# Redesigning a minibinder against a Sphingomonadaceae thermonuclease family protein

The target is a thermonuclease family protein from Sphingomonadaceae.

Target sequence: MFSGVVRYVGDGDSLCIGPKGKPDRWVEVRLADFNAPELNERGGQRAKALLRQLAMGRRLVCTAGRRSYDRVVAACTRDGRAVGDELRRRGGTEGGR

Starting binder: MKFKKLNITLSELYKIYELLKSLDFNVSLYETPDGTVVLEINYKGKTYILITDDDDDIYYMVR

Here is the predicted structure of the unmutated complex.
Amino acid sequence: MFSGVVRYVGDGDSLCIGPKGKPDRWVEVRLADFNAPELNERGGQRAKALLRQLAMGRRLVCTAGRRSYDRVVAACTRDGRAVGDELRRRGGTEGGR
Amino acid sequence: MKFKKLNITLSELYKIYELLKSLDFNVSLYETPDGTVVLEINYKGKTYILITDDDDDIYYMVR
């Protein structure tokens, strides 16, 4: 289990958390509970915008799965609410749909 | 992927943005709530992300 503030959102199911102003210390997190369309697919930019609206600048608490090189696959909560569930509640659609 | 240091100045980052924008490249420049400047460049299926640290040094990542 780890936590941090979201500093960058790269697409609809990935983001970076870590200390302010120290990008080399940020951890890229792939959300385990949401599978966004790729950026170049229909809905990809909308999914990125939605995750940014939900999470940018907010503290997330994440339950880590395995670390894969530079990235951690994790289920994350914001204020105790699962990020994947909040994305779906706000109209987020997943890839291949 | 991790952000890696890029040996350019913040002034050079803005000049890169202005040049690419003037040539109609797919670029965006914005500031995050914590004051990080972000330049995103979409080119040939990749996204190049350039950002500032708290000393205005530039870091980059390719997705």
């Amino acid at each position: 289990m780890f936590s941090g503030v979201v500093r960058y959102v790269g697409d609809g199911d990935s983001l970076c958390i870590g200390p302010k102003g120290k990008p080399d210390r940020w951890v890229e997190v792939r959300l385990a509970d949401f599978n966004a369309p790729e950026l170049n697919e229909r809905g990809g930019q909308r999914a990125k915008a939605l995750l940014r609206q939900l999470a940018m600048g907010r503290r997330l608490v994440c339950t880590a799965g395995r670390r894969s090189y530079d990235r951690v696959v994790a289920a994350c909560t914001r204020d105790g609410r699962a990020v994947g569930d909040e994305l779906r509640r706000r109209g987020g659609t997943e890839g291949g749909r | 992927m991790k952000f890696k240091k890029l040996n350019i100045t913040l002034s050079e980052l803005y000049k890169i943005y202005e040049l690419l924008k003037s040539l109609d490249f797919n670029v965006s420049l914005y500031e995050t709530p914590d004051g990080t400047v972000v330049l995103e460049i979409n080119y040939k299926g990749k996204t190049y992300i350039l950002i500032t640290d708290d000393d205005d040094d530039i870091y980059y990542m390719v997705r």

All structures and binding effects here are model predictions, and experiments might show something different.

## Step 1: D34K+I49L

Let's talk about D34K+I49L. It is predicted to hurt binding badly relative to the starting design, our first template. In the template, binder Asp34 reaches from a loop to form a salt bridge with target Arg7 and rest against Lys20, while binder Ile49 lies against target Tyr8.

The variant has no reliable docked structure. A lysine facing these basic residues is the likelier culprit, though the substitutions are not tested separately. Neither is kept.

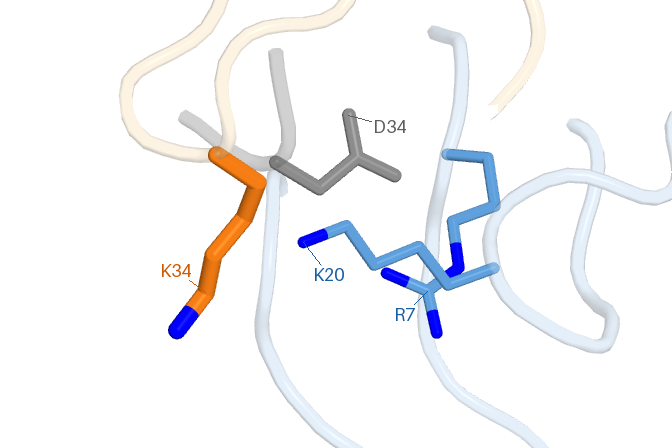
D34K beside target Arg7 and Lys20, with the old side chain in gray, the new one in orange and target residues in blue. Throughout, dashed lines are the polar contacts of just the one model drawn; a bond that most other predictions lack is treated as absent in the text.

## Step 2: E40D+R63E

E40D+R63E seems to diminish predicted affinity sharply, so the template stands. Binder Glu40, on strand 2, hydrogen-bonds to target Tyr8 and pairs with Lys48. Binder Arg63, on strand 4, pairs with target Asp11 and Glu28.

The variant cannot be placed with confidence. Aspartate may be too short to reach Glu40's partners, and glutamate at 63 would face acids of its own charge.

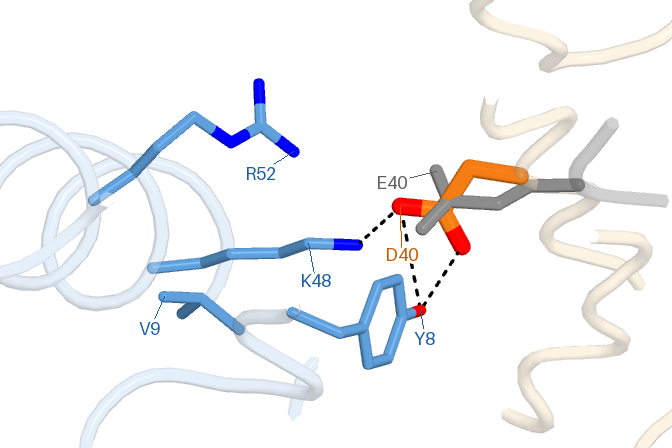
E40D with target Tyr8, Val9, Lys48 and Arg52.

## Step 3: D53E

Predicted binding after D53E: reduced. Binder Asp53, on strand 3, sits against target Pro23. The longer glutamate instead touches target Gly21 and forms a salt bridge with Lys20, but neighbouring binder Asp54 loses its packing and backbone hydrogen bond with Gly21. The new ion pair apparently does not repay the lost fit, and Asp53 stays.

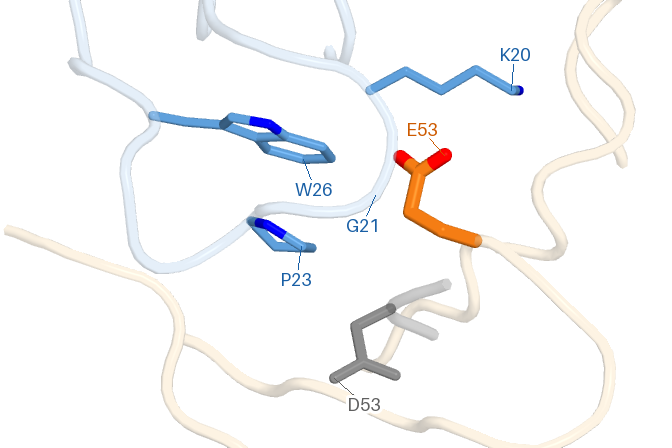
D53E with target Lys20, Gly21, Pro23 and Trp26.

## Step 4: M1S+D34Q+E40F

Consider M1S+D34Q+E40F. It greatly hurts modelled binding and is dropped. Binder Met1 only grazes the target here, whereas Asp34 and Glu40 pair with target Arg7 and Lys48, respectively. No dependable complex emerges, but neither glutamine nor phenylalanine can make a salt bridge, which plausibly contributes to the loss.

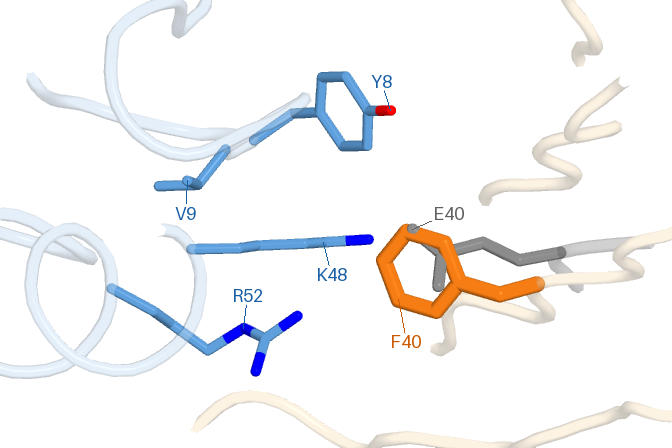
E40F with target Tyr8, Val9, Lys48 and Arg52.

## Step 5: F3I+Y59D

F3I+Y59D appears to weaken computed affinity severely, and the template is unchanged. Binder Phe3 nestles against target Pro23 and Trp26, and binder Tyr59 against target Pro23 and Asp24.

Aromatic rings stack well on proline, and this pair removes both rings while putting an acid near target Asp24. Either effect could matter, but the variant's placement is too uncertain to tell.

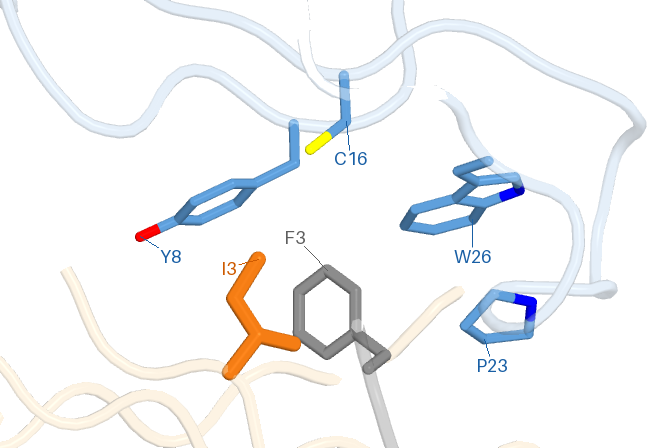
F3I, with the variant laid onto the template's pose, beside target Tyr8, Cys16, Pro23 and Trp26.

## Step 6: T36L

Predicted binding after T36L: improved. Binder Thr36, on strand 2, has no lasting contact with the target, while leucine reaches target Gly21 and Trp26. Its larger hydrophobic side chain probably helps bury the indole.

Elsewhere, target Arg52 gains a hydrogen bond and packing from binder Tyr30, plus a salt bridge from binder Glu40, so some of the benefit may be indirect. This becomes the template.

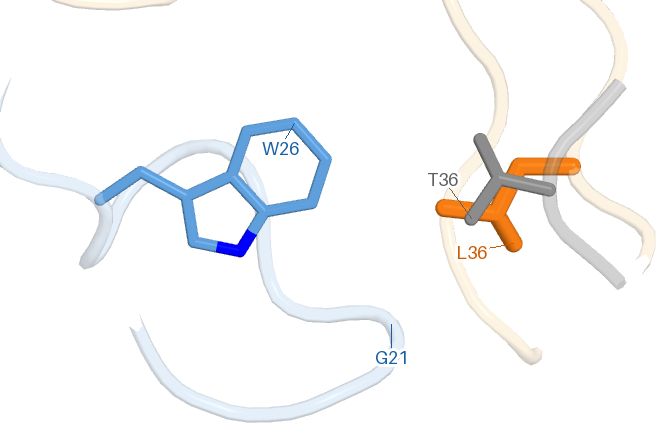
T36L with target Gly21 and Trp26.

## Step 7: M1S+K2R+L13M

Let's turn to M1S+K2R+L13M. It is expected to help binding, and all three substitutions are carried forward. In the current template, binder Met1 hydrogen-bonds through its backbone to target Asp70. Ser1 keeps part of that link, touches target Asp24 and hydrogen-bonds to the backbone of Pro23 and Trp26.

Binder Lys2 only brushes target Trp26, whereas Arg2 forms a salt bridge with target Glu28, despite the nearby positive charge of Arg71. Binder position 13, in the helix, makes no persistent contact either way. The N-terminal changes look like the source of the gain, but none is isolated.

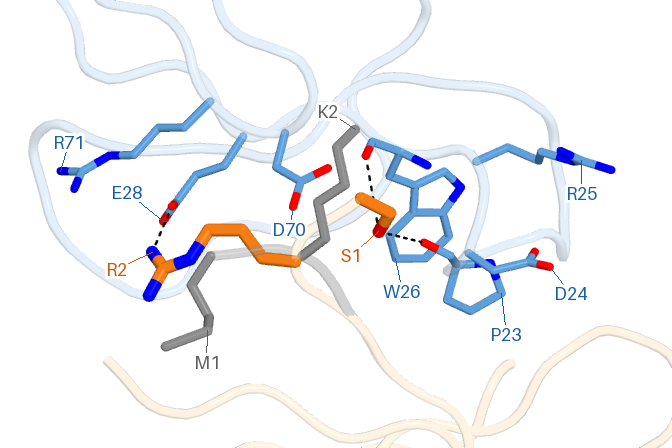
M1S+K2R, with the old binder laid onto the new pose, near target Pro23, Asp24, Trp26, Glu28, Asp70 and Arg71.

## Step 8: V38P+R63E

V38P+R63E seems to cut predicted affinity drastically and is discarded. Binder Arg63 pairs with target Asp11 and Glu28 and hydrogen-bonds to Ser14. Glu63 puts a negative charge beside those same acids.

Binder Pro38 contacts target Tyr8 more than valine does, but proline lacks the amide hydrogen used in strand pairing. Binder Tyr30 also loses its hydrogen bond to target Arg52, and binder Leu36 and Ile51 leave target Gly21 and Pro23, respectively. Repulsion and strand distortion may both contribute.

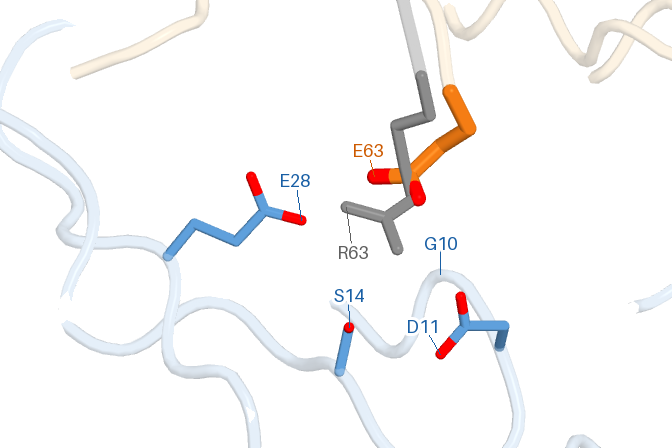
R63E with target Gly10, Asp11, Ser14 and Glu28.

## Step 9: S1K+D34T+M61I

Modelled binding after S1K+D34T+M61I: much reduced, so the template holds. The set removes binder Ser1's hydroxyl and the Asp34 charge that pairs with target Arg7. Binder Met61 has only a glancing contact with target Tyr8 to lose. Without a trustworthy pose, the missing polar interactions are only a likely explanation.

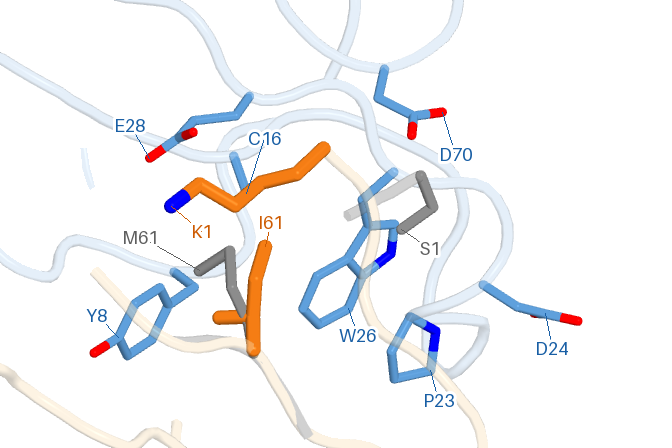
S1K+M61I, with the variant laid onto the template's pose, near target Tyr8, Pro23, Asp24, Trp26 and Asp70.

## Step 10: Y59H

Let's talk about Y59H. It makes little difference to predicted binding. Histidine on binder strand 4 covers target Pro23 and Asp24 as tyrosine does, suggesting that a flat ring suffices and the phenolic hydroxyl is dispensable. The template retains Tyr59.

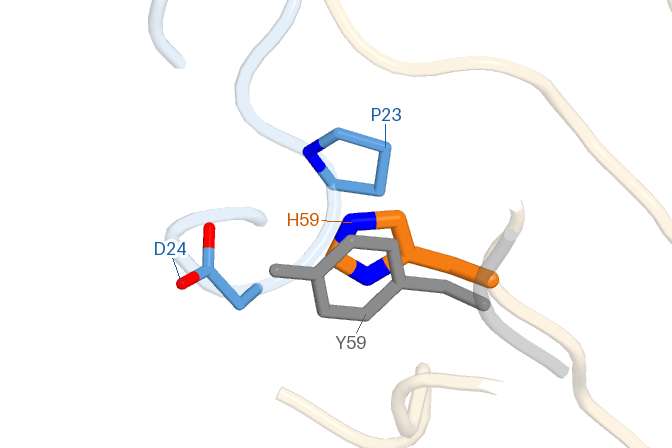
Y59H with target Pro23 and Asp24.

## Step 11: S1Y+R2N

S1Y+R2N seems to lower computed affinity and is not adopted. Binder Tyr1 leans on target Asp24 and Arg25 but makes none of serine's hydrogen bonds. Binder Asn2 bonds to the backbone of target Asp70, giving up arginine's salt bridge with Glu28. The new contacts appear to be worth less than those they replace.

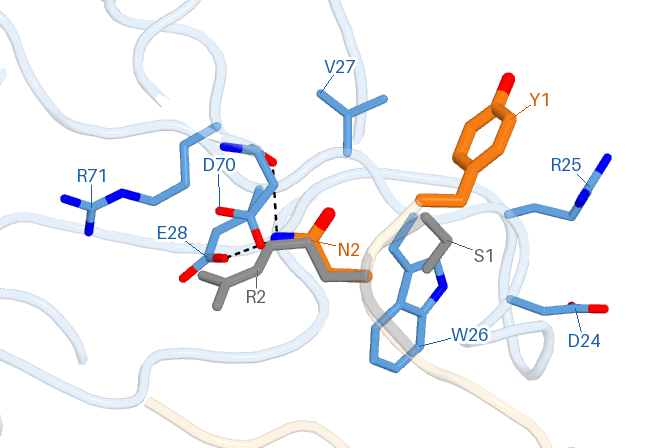
S1Y+R2N with target Asp24, Arg25, Trp26, Glu28 and Asp70.

## Step 12: I49T+D54E

Expected binding after I49T+D54E: improved, giving a new template. On binder strand 3, Thr49 preserves isoleucine's contact with target Tyr8 and adds a hydrogen bond to it. Binder Met61 also settles against that ring.

Binder Glu54 retains aspartate's backbone bond to target Gly21 and salt bridge with Lys22, and its longer chain now lies against that lysine. Both substitutions add to existing contacts, and either or both could account for the gain.

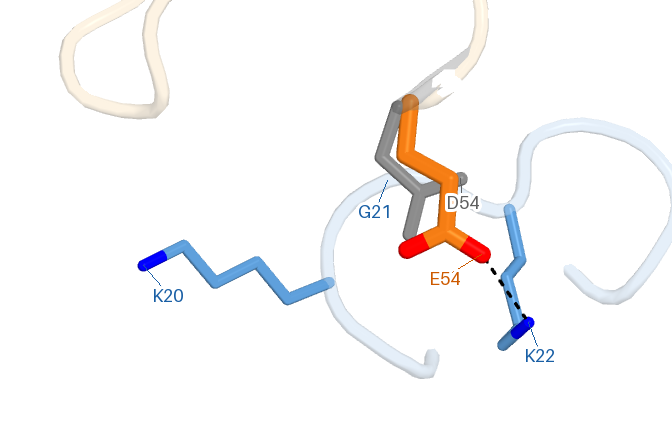
D54E with target Lys20, Gly21 and Lys22.

## Step 13: V38M

Now take V38M. It is predicted to hurt binding severely, and Val38 stays. The binder's valine just skims target Tyr8, while methionine presses against it. However, binder Glu40 loses its hydrogen bond to Tyr8, and binder Tyr30 disengages from target Arg52. The longer side chain probably crowds this polar network, and small contact gains elsewhere do not compensate.

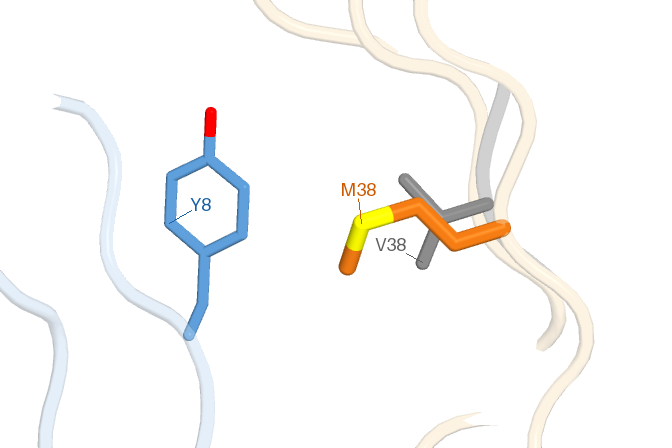
V38M with target Tyr8.

## Step 14: K4R

K4R seems to leave predicted affinity intact. Binder Lys4, in the N-terminal loop, scarcely reaches target Asp70, and arginine finds no stable partner. That fits a peripheral position swapping one positive charge for another. The template keeps Lys4.

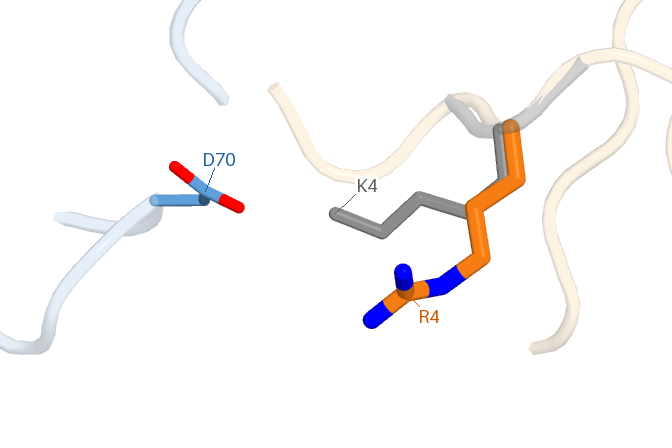
K4R with target Asp70.

## Step 15: K15E+N42Y

Computed binding after K15E+N42Y: essentially unchanged, and neither is kept. Binder position 15, on the helix, has no regular target contact with either charge. Binder Asn42 lightly touches target Leu39 and Gln45, while Tyr42 hydrogen-bonds to target Lys48. The contacts do not explain why that added bond brings no net gain.

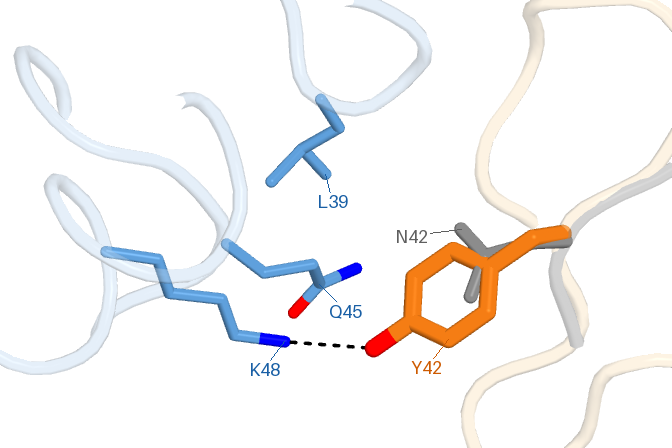
N42Y with target Leu39, Gln45 and Lys48.

## Step 16: K4L+D34G+E54L

Let's look at K4L+D34G+E54L. It hurts modelled binding greatly and is rejected. Binder position 4 remains peripheral, but Gly34 loses the salt bridge to target Arg7. Binder Leu54 keeps the backbone bond to target Gly21 while giving up Lys22.

Binder Ser1, Arg2 and Tyr30 also shed some contacts. Removing both acids from this basic region is the probable cause, although their shares cannot be separated.

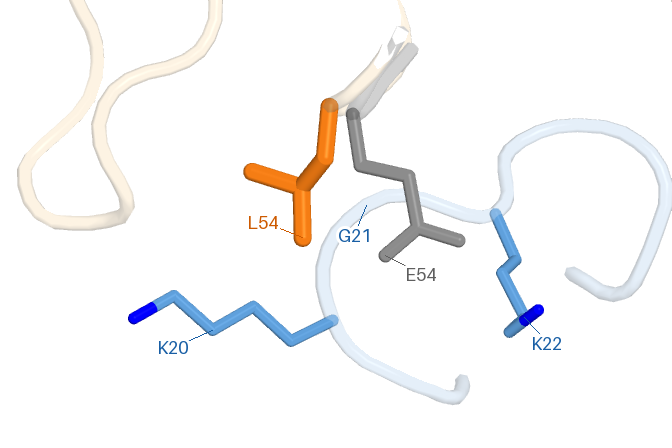
E54L with target Lys20, Gly21 and Lys22.

## The resulting design

The best design is the template from step 12, carrying M1S+K2R+L13M+T36L+I49T+D54E. It is predicted to bind far better than the start, with a confidently modelled interface.

Final binder: SRFKKLNITLSEMYKIYELLKSLDFNVSLYETPDGLVVLEINYKGKTYTLITDEDDDIYYMVR

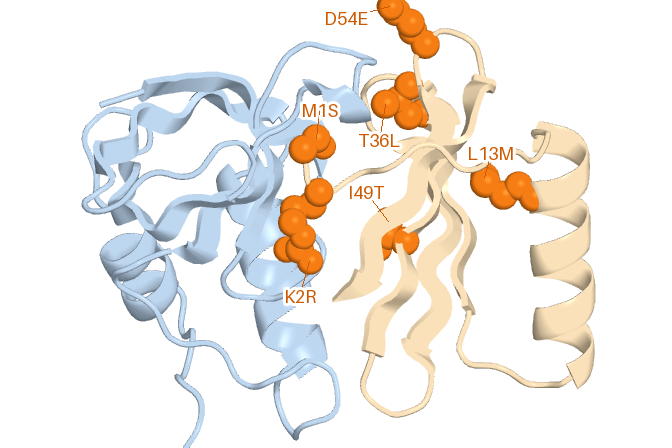
The whole final complex, with the target in pale blue, the binder in pale orange and side chains that differ from the start as orange spheres.

## What this target wants from a binder

The predictions favor hydrophobic cover over target Pro23 and Trp26, supplied by binder Phe3, Leu36 and Ile51. Of the retained substitutions, only T36L shows its benefit in isolation. At binder position 59, either tyrosine or histidine serves.

Around target Tyr8, they favor hydrogen bonding from binder Glu40 and Thr49, packing from Met61 and a compact valine at 38. Binder Tyr30 and Glu40 should remain free to engage target Arg52.

They also favor matched charges: binder acids at 34, 40 and 54 facing target Arg7, Lys48/Arg52 and Lys22, and binder arginines at 2 and 63 facing target Glu28 and Asp11. Much of this evidence comes from combined substitutions. Binder Ser1 and the main chain at 54 add hydrogen bonds to the target's backbone.

The models argue against neutralizing or reversing those charges, placing proline or methionine at binder position 38, or lengthening Asp53. New contacts tend to improve predicted binding only when the surrounding hydrogen bonds and salt bridges largely survive.